User: The target is an integrase zinc-binding domain-containing protein from Psathyrellaceae.

Target sequence: MMDKFLGPNTHEASAHNHFVENWYNWHTDHPHLDEALLSGCASYRAFQRYLSGDDIYLLPRNKFELESILRRYAHDAIHNAISQSRSPLQTGGYRRICHHAEQSIRDVLATDNNTQILLGLHRRNTTSTKASSPRKPSSTDRSIATT

Starting antibody Fv, each chain numbered sequentially: VH: EVQLVQSGPELKKPGASVKVSCKASGYTFTDYAINWVRQAPGQGLEWMGWINTKTGEPTYADDFKGRFVFSLDTSVSTAYLQISSLKAEDTAVYYCERLGKNSNWGQGTLVTVSS VL: DIQVTQSPSSLSASVGDRVTITCITSTDADFFLNWYQQKPGKVPKLLISGGTLLKPGVPSRFSGSGSGTDFTLTISSLQPEDVATYYCLQKGKDSATFGQGTKVEIK

Computed backbone of the complex, before any changes:
Amino acid sequence: MMDKFLGPNTHEASAHNHFVENWYNWHTDHPHLDEALLSGCASYRAFQRYLSGDDIYLLPRNKFELESILRRYAHDAIHNAISQSRSPLQTGGYRRICHHAEQSIRDVLATDNNTQILLGLHRRNTTSTKASSPRKPSSTDRSIATT
Amino acid sequence: EVQLVQSGPELKKPGASVKVSCKASGYTFTDYAINWVRQAPGQGLEWMGWINTKTGEPTYADDFKGRFVFSLDTSVSTAYLQISSLKAEDTAVYYCERLGKNSNWGQGTLVTVSS
Amino acid sequence: DIQVTQSPSSLSASVGDRVTITCITSTDADFFLNWYQQKPGKVPKLLISGGTLLKPGVPSRFSGSGSGTDFTLTISSLQPEDVATYYCLQKGKDSATFGQGTKVEIK
């Protein structure tokens, strides 16, 4: 499942594997945290966490809510890595890492039908009513927007 | 290819000292930390600490601060664990581990402390 | 210091059963949780890095999941060669802690 969104040939998958495999040397060998590795790893972990579904309180209803969840998960991963690292960030590094992780998330969501797959992923085992009844995107969404 | 070969079993009396060696081969020794892990007979794994093989700086778990000393000889790619003032409760298998792309463990060194 | 609670302490299951082992950490462990297998009389073997990354040569029936403080190792169809004690390890900046282990047996 993960391979559909961030397959083994992506920067994010490589960054994740490098980071988790080299934790001890990573922390002792670098004067500063590697921003590209951390941002790629954070995006990868965000999608893994979403795919697990273990801690999603309210399922996202649209792309904006989905992206907001994934962004929160990426930020959590970044904060955790920073708190566990011996290496400091460069000046402005936190903001750059967050920006690049968020861009990676947006790029994945813009690819193929990934957003639709992820929005539908954790729905209850309802019938295939949505798949058997083509849905025009606008009218039901407008009526839901009463809040 | 990556191998960690530990020194042989030790039988010691309480109050003595022991030095366990862990010789690494098949990789650049200073690129990876060496962990030390203890397992008492019939018990679980217990992380003792690790040593930075570039700087020689050790980090010890709280229960292992004091009588336990990690050291290196980088010229022979070897890590050492020294235990002083041995107690019966130190009886265990002691492992060295290199954590990296693959996890590589030494074969373990049984240290037996008995009167 | 980091505390890690692993459950159950032991289990007995039939060949083909789905087996689930849980690891709860006192601090957020996302990137820094590993799973190890130790067969009787053998050295430990790393199965999973970072909560979910299956190591090369580990059978696909093994999987890791979870986030934050709650992590799970699953064996989808238990095999006789899976008889072992399983440990999680949380790594921190200056510390690491093994769970107490879960002994898995065939009944």
């Amino acid at each position: 499942m993960m391979d559909k969104f961030l397959g083994p040939n992506t920067h994010e998958a490589s960054a994740h594997n490098h980071f988790v495999e080299n934790w001890y040397n990573w922390h002792t060998d670098h004067p500063h945290l590697d921003e590209a590795l951390l941002s790629g790893c954070a995006s990868y972990r965000a999608f893994q966490r979403y795919l697990s579904g273990d801690d999603i309180y309210l399922l996202p209803r649209n792309k904006f809510e989905l992206e907001s969840i994934l962004r929160r998960y990426a930020h959590d991963a970044i904060h955790n890595a920073i708190s566990q690292s011996r290496s400091p960030l460069q000046t402005g590094g936190y903001r750059r890492i967050c920006h690049h992780a968020e861009q990676s998330i947006r790029d994945v969501l813009a690819t193929d039908n990934n957003t639709q797959i992820l929005l539908g992923l954790h729905r209850r085992n309802t019938t295939s009513t949505k798949a058997s009844s083509p849905r025009k995107p606008s009218s039901t969404d407008r009526s839901i927007a009463t809040t | 290819e990556v191998q960690l070969v530990q020194s042989g079993p030790e039988l010691k009396k309480p109050g003595a000292s022991v030095k366990v060696s862990c010789k690494a081969s098949g990789y650049t020794f200073t690129d990876y930390a060496i962990n030390w892990v203890r397992q008492a007979p019939g018990q679980g794994l217990e992380w003792m600490g690790w040593i930075n093989t570039k700087t020689g700086e050790p980090t010890y778990a709280d229960d292992f601060k004091g009588r336990f000393v990690f050291s290196l000889d980088t010229s022979v790619s070897t890590a050492y664990l020294q235990i002083s003032s041995l107690k019966a409760e130190d009886t265990a298998v002691y492992y060295c581990e290199r954590l990296g792309k693959n996890s590589n463990w030494g074969q373990g060194t049984l240290v037996t402390v008995s009167s | 210091d980091i505390q890690v609670t692993q459950s159950p302490s032991s289990l007995s299951a039939s060949v083909g059963d789905r087996v689930t082992i849980t690891c709860i950490t006192s601090t957020d462990a996302d990137f820094f949780l590993n799973w190890y297998q130790q067969k009787p009389g053998k050295v430990p073997k790393l199965l999973i890095s970072g909560g979910t990354l299956l190591k090369p040569g580990v059978p696909s029936r093994f999987s890791g999941s979870g986030s934050g403080t709650d992590f799970t190792l699953t064996i989808s169809s238990l095999q006789p060669e899976d008889v072992a004690t399983y440990y999680c390890l949380q790594k921190g900046k200056d510390s690491a802690t093994f769970g107490q282990g879960t002994k898995v047996e065939i009944k």

Advisor: All structures and binding effects here are inferred by computation, and none is observed experimentally.

User: The first step is L:D94→G. What happens?

Advisor: It is expected to reduce affinity. L:D94, in CDR-L3 of the light chain, only grazes R86 (residues without an H: or L: prefix are the target's). With glycine, the binder cannot be placed reliably, so the cause is uncertain. The edit may remove a useful negative charge near the arginine or make the loop too flexible. The starting design remains the baseline, meaning the best design so far.

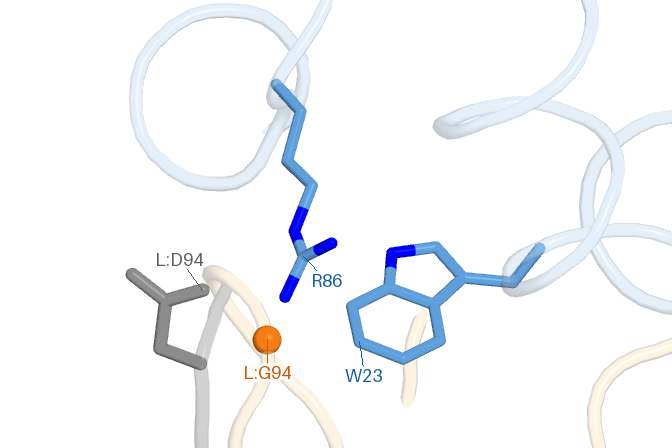
L:D94→G laid onto the earlier pose near W23 and R86, with the old side chain gray, the new one orange and target residues blue. Dashes in these pictures mark polar contacts in a single prediction; the discussion ignores those that don't recur across predictions.

User: What about L:A96→M?

Advisor: This edit is predicted to be beneficial. L:A96, also in CDR-L3, has no consistent contact with the target, whereas the longer methionine reaches Y24. A flexible, nonpolar side chain suits an aromatic ring, and that packing apparently outweighs the loss of backbone hydrogen bonds from L:D30 and L:G50 to R45. This becomes the baseline.

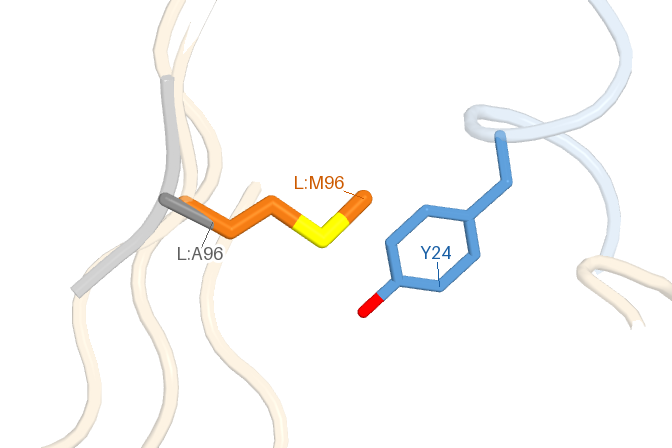
L:A96→M beside Y24, with the old binder laid onto the new pose.

User: Next is H:A33→L + L:K91→M.

Advisor: Together they are expected to enhance affinity. In the baseline, H:A33 of CDR-H1 makes no lasting contact, while leucine rests against Y24 and hydrogen-bonds to N25 through its backbone. In CDR-L3, L:K91 lies against W23 and Y24 and bonds to the Q84 backbone, and methionine keeps only the Y24 contact.

The pose moves, adding backbone hydrogen bonds from H:L99 to N25 and from H:G100 to Y24. A more hydrophobic surround for Y24 may explain the gain, though neither edit can take the credit alone. Both are carried forward.

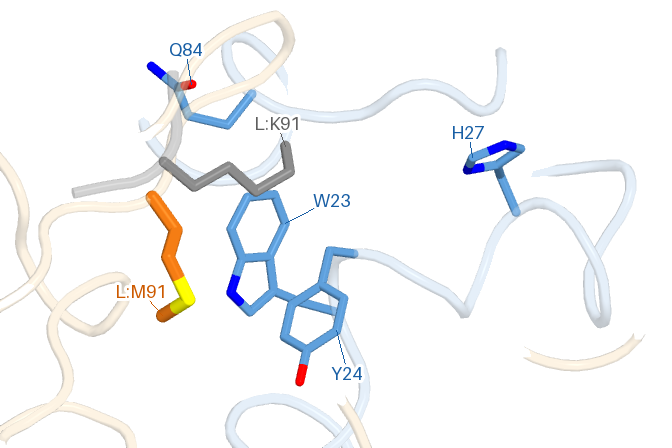
L:K91→M with W23, Y24, H27 and Q84.

User: How does L:F31→S + L:S49→T fare?

Advisor: It is predicted to be strongly deleterious. L:F31 in CDR-L1 nestles among F19, V20, C41, R45, A77 and A81, while the framework residue L:S49 just brushes V20 and E21. The variant has no trustworthy pose from which to read new contacts. A small, polar serine would probably leave that largely hydrophobic pocket empty, but the threonine may contribute too. The baseline stays.

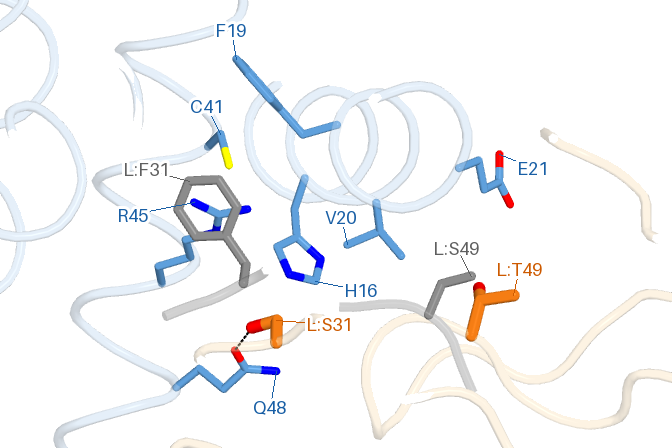
L:F31→S + L:S49→T with H16, F19, V20, E21, C41, R45 and Q48.

User: And H:D31→N?

Advisor: The edit is predicted to be neutral. H:D31 in CDR-H1 has only a glancing contact with N25, and asparagine is similarly loose against N25, T28 and D29. Removing the charge seems to matter little at such a peripheral position. The edit is not kept.

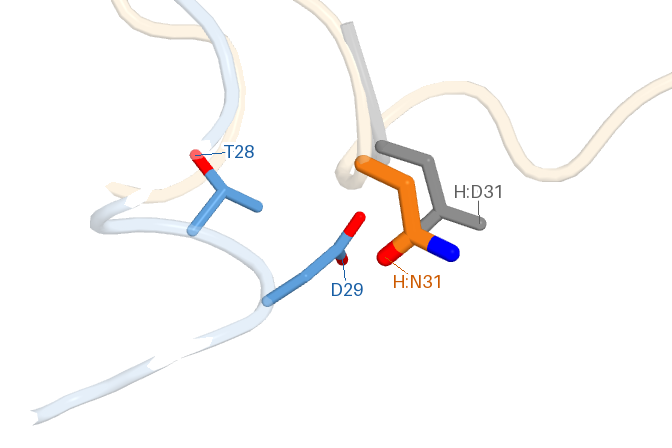
H:D31→N near T28 and D29.

User: What does H:D31→E + L:S49→G do?

Advisor: Affinity is expected to stay about the same. H:E31 trades the faint N25 contact for a backbone-to-backbone hydrogen bond with W26, and L:G49 skims V20 where serine skims both V20 and E21. The binder repositions, bringing H:L33, H:N52 and H:K54 against W26. However, the backbone bonds from H:L33 and H:L99 to N25 and from H:G100 to Y24 disappear. Gains and losses plausibly cancel, and the baseline is unchanged.

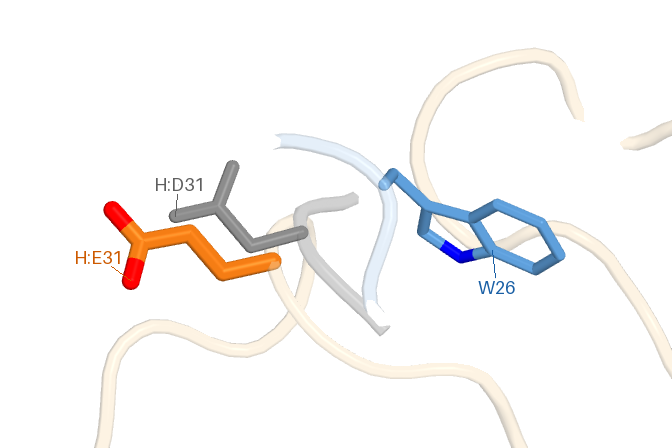
H:D31→E beside W26.

User: The next step is H:K54→S.

Advisor: A neutral effect is predicted. Neither lysine nor serine holds a stable contact from this CDR-H2 position, so shortening the side chain probably gives up little. Elsewhere, H:W50 settles against Y24, and the H:G100 backbone bond to Y24 is lost. The baseline keeps its lysine.

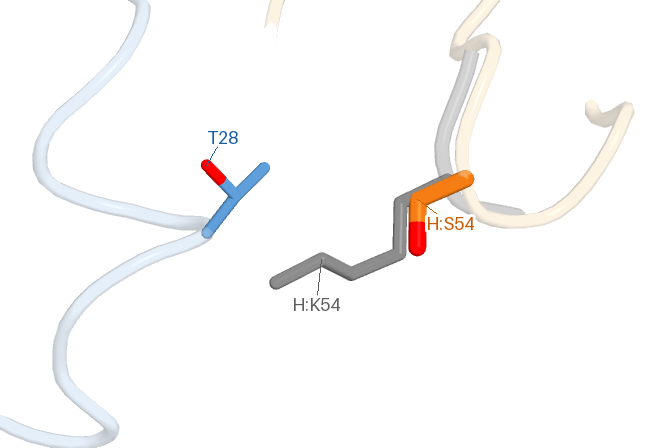
H:K54→S near T28.

User: What about L:L53→Y?

Advisor: This is expected to hurt substantially. L:L53 in CDR-L2 sits against N17, V20 and E21 on a target helix. Tyrosine still meets N17 and V20 but loses E21. Its long, rigid ring may fit that surface less well than leucine does, although the contacts alone do not explain so large a drop. Leucine stays.

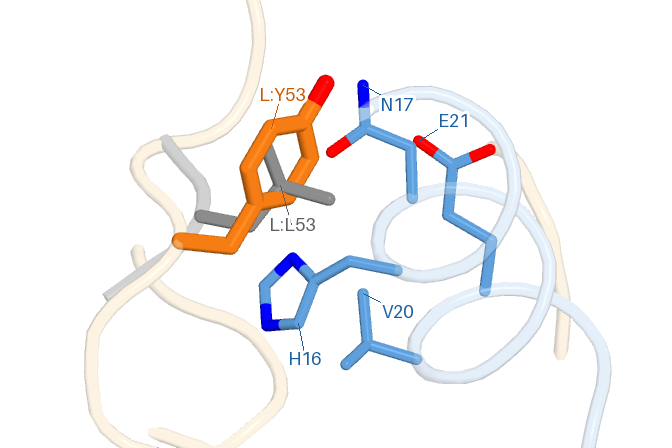
L:L53→Y with H16, N17, V20 and E21.

User: And L:F31→Y + L:S49→K?

Advisor: The pair is expected to reduce affinity sharply. Of the pocket contacts made by L:F31, tyrosine retains only R45, and it adds a hydrogen bond to Q48. L:K49 goes beyond the light touch of serine, pressing against V20 and E21 and bonding to the E21 backbone.

The pose changes as well. H:L33 and H:N52 meet W26, and the L:G92 backbone bonds to Y24, but H:L99 leaves Y24, and both H:L33 and H:L99 lose their bonds to N25. The pocket may not accept a hydroxyl, or the long lysine may displace the binder; this step cannot separate the two. Neither edit is kept.

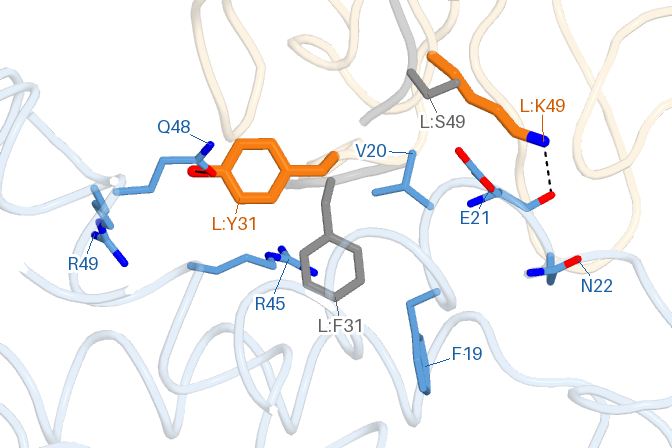
L:F31→Y + L:S49→K with F19, V20, E21, N22, R45, Q48 and R49.

User: What happens with L:D30→K?

Advisor: It is predicted to be highly deleterious. L:D30 in CDR-L1 forms a salt bridge with R45 and leans on N80. Lysine touches N80 and Q84, but the bridge is gone, as are the L:F32 contact with A81 and the H:G100 bond to Y24. Reversing the charge beside an arginine probably turns attraction into repulsion. The aspartate remains.

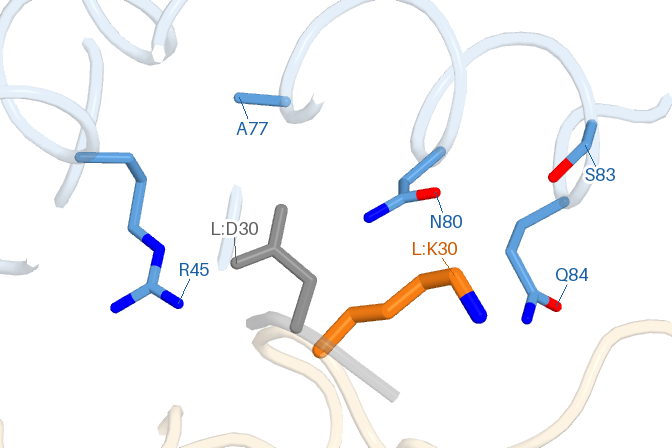
L:D30→K with R45, A77, N80, S83 and Q84.

User: Next comes L:K55→Y.

Advisor: That is expected to hurt. L:K55 in CDR-L2 makes a salt bridge with E21, while the uncharged tyrosine finds no consistent partner. The H:G100 bond to Y24 also goes. A salt bridge appears between H:K54 and D29, but it seemingly does not make up for the lost charge pair. The baseline holds.

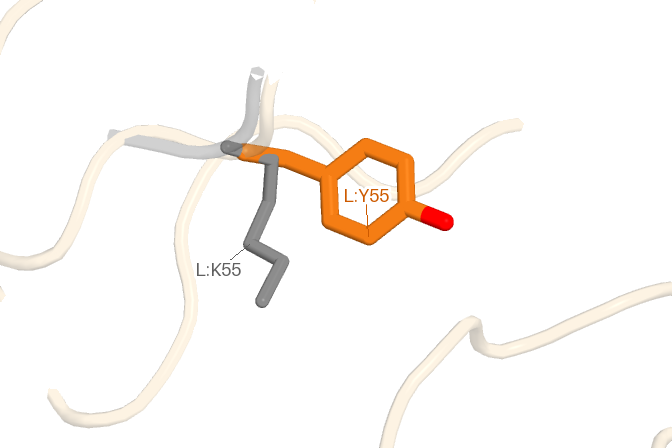
L:K55→Y with the old binder laid onto the new pose and no target residue close enough to draw.

User: How about L:L53→P?

Advisor: A large reduction in affinity is expected. Proline holds none of leucine's contacts with N17, V20 and E21. The binder shifts, and neighboring L:T52 loses its hydrogen bond to Q48. Proline has little reach and constrains the backbone, which may distort CDR-L2. Along with the tyrosine result, this suggests that the site suits leucine's particular size and shape, and the edit is dropped.

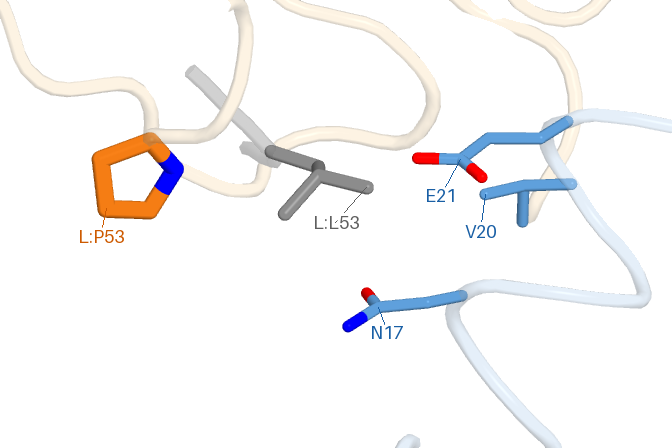
L:L53→P with N17, V20 and E21.

User: What does H:W50→D do?

Advisor: It is expected to enhance affinity greatly. In the baseline, the bulky H:W50 of CDR-H2 only brushes R86. Aspartate forms a salt bridge with that arginine, and it both touches and hydrogen-bonds to Y24. Nearby, H:N35 gains a hydrogen bond to Y24, the H:D31 backbone bonds to T28, and H:L33 reaches H27, though the H:G100 bond to Y24 is lost.

A small carboxylate can satisfy both a tyrosine hydroxyl and an arginine, and removing the large ring may let its neighbors sit closer. This is the new baseline.

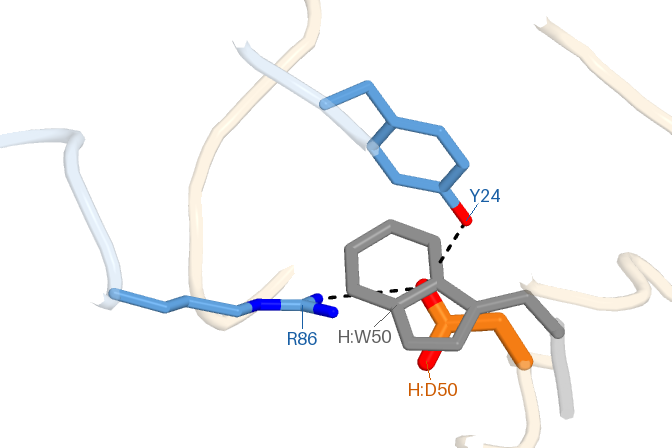
H:W50→D with Y24 and R86.

User: And H:D31→E on this baseline?

Advisor: It is predicted to be neutral. Both residues bond to T28 through the backbone, and both put a negative charge near D29, so the extra length seems to change little. H:L33 gains contact with N25, while L:F31 loses A81. The edit is not carried forward.

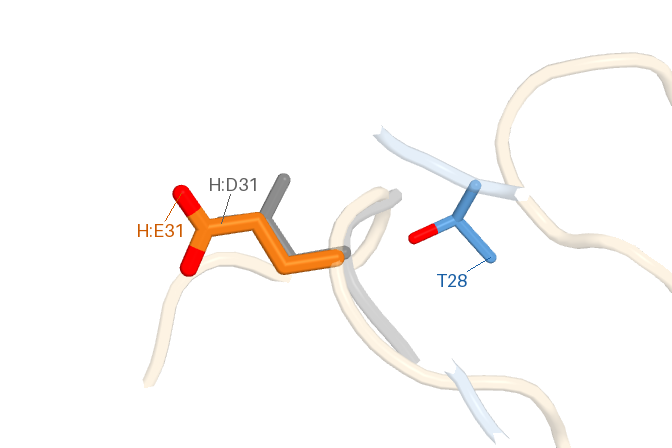
H:D31→E beside T28.

User: Which design is best overall?

Advisor: The one carrying H:A33→L + H:W50→D + L:K91→M + L:A96→M. It is predicted to bind far better than the starting design, and its interface is modelled with confidence.

Final sequence: VH: EVQLVQSGPELKKPGASVKVSCKASGYTFTDYLINWVRQAPGQGLEWMGDINTKTGEPTYADDFKGRFVFSLDTSVSTAYLQISSLKAEDTAVYYCERLGKNSNWGQGTLVTVSS VL: DIQVTQSPSSLSASVGDRVTITCITSTDADFFLNWYQQKPGKVPKLLISGGTLLKPGVPSRFSGSGSGTDFTLTISSLQPEDVATYYCLQMGKDSMTFGQGTKVEIK

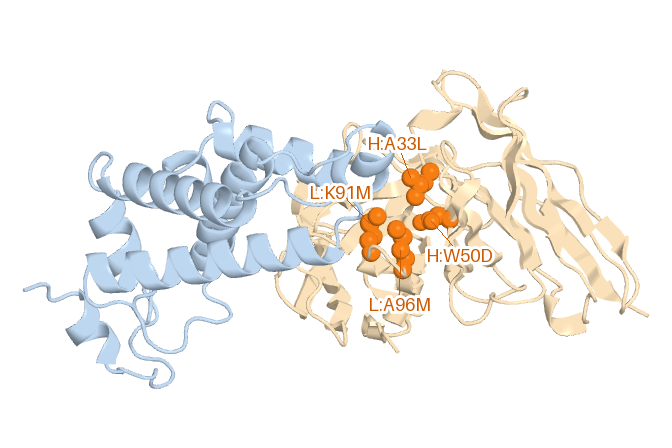
The whole final complex, with the target pale blue, the binder pale orange and side chains that differ from the start as orange spheres.

User: What does this target want from a binder?

Advisor: The predictions favor surrounding Y24 with nonpolar side chains, here H:L33, H:L99, L:M91 and L:M96, while H:N35 and H:D50 supply hydrogen bonds. They also favor complementary charges: an acid at H:50 for R86, an acid at L:30 for R45, and lysine at L:55 for E21.

L:F31 fills the pocket around F19, C41, A77 and A81, with L:F32 alongside against F19 and W23. Phenylalanine looks the safest choice at L:31, although its replacements appear only with edits at L:49. Leucine is favored at L:53, against N17, V20 and E21.

The changes at H:31 and H:54 make little predicted difference. The predictions argue against tryptophan at H:50, a positive charge at L:30, tyrosine or proline at L:53, tyrosine at L:55 and glycine at L:94.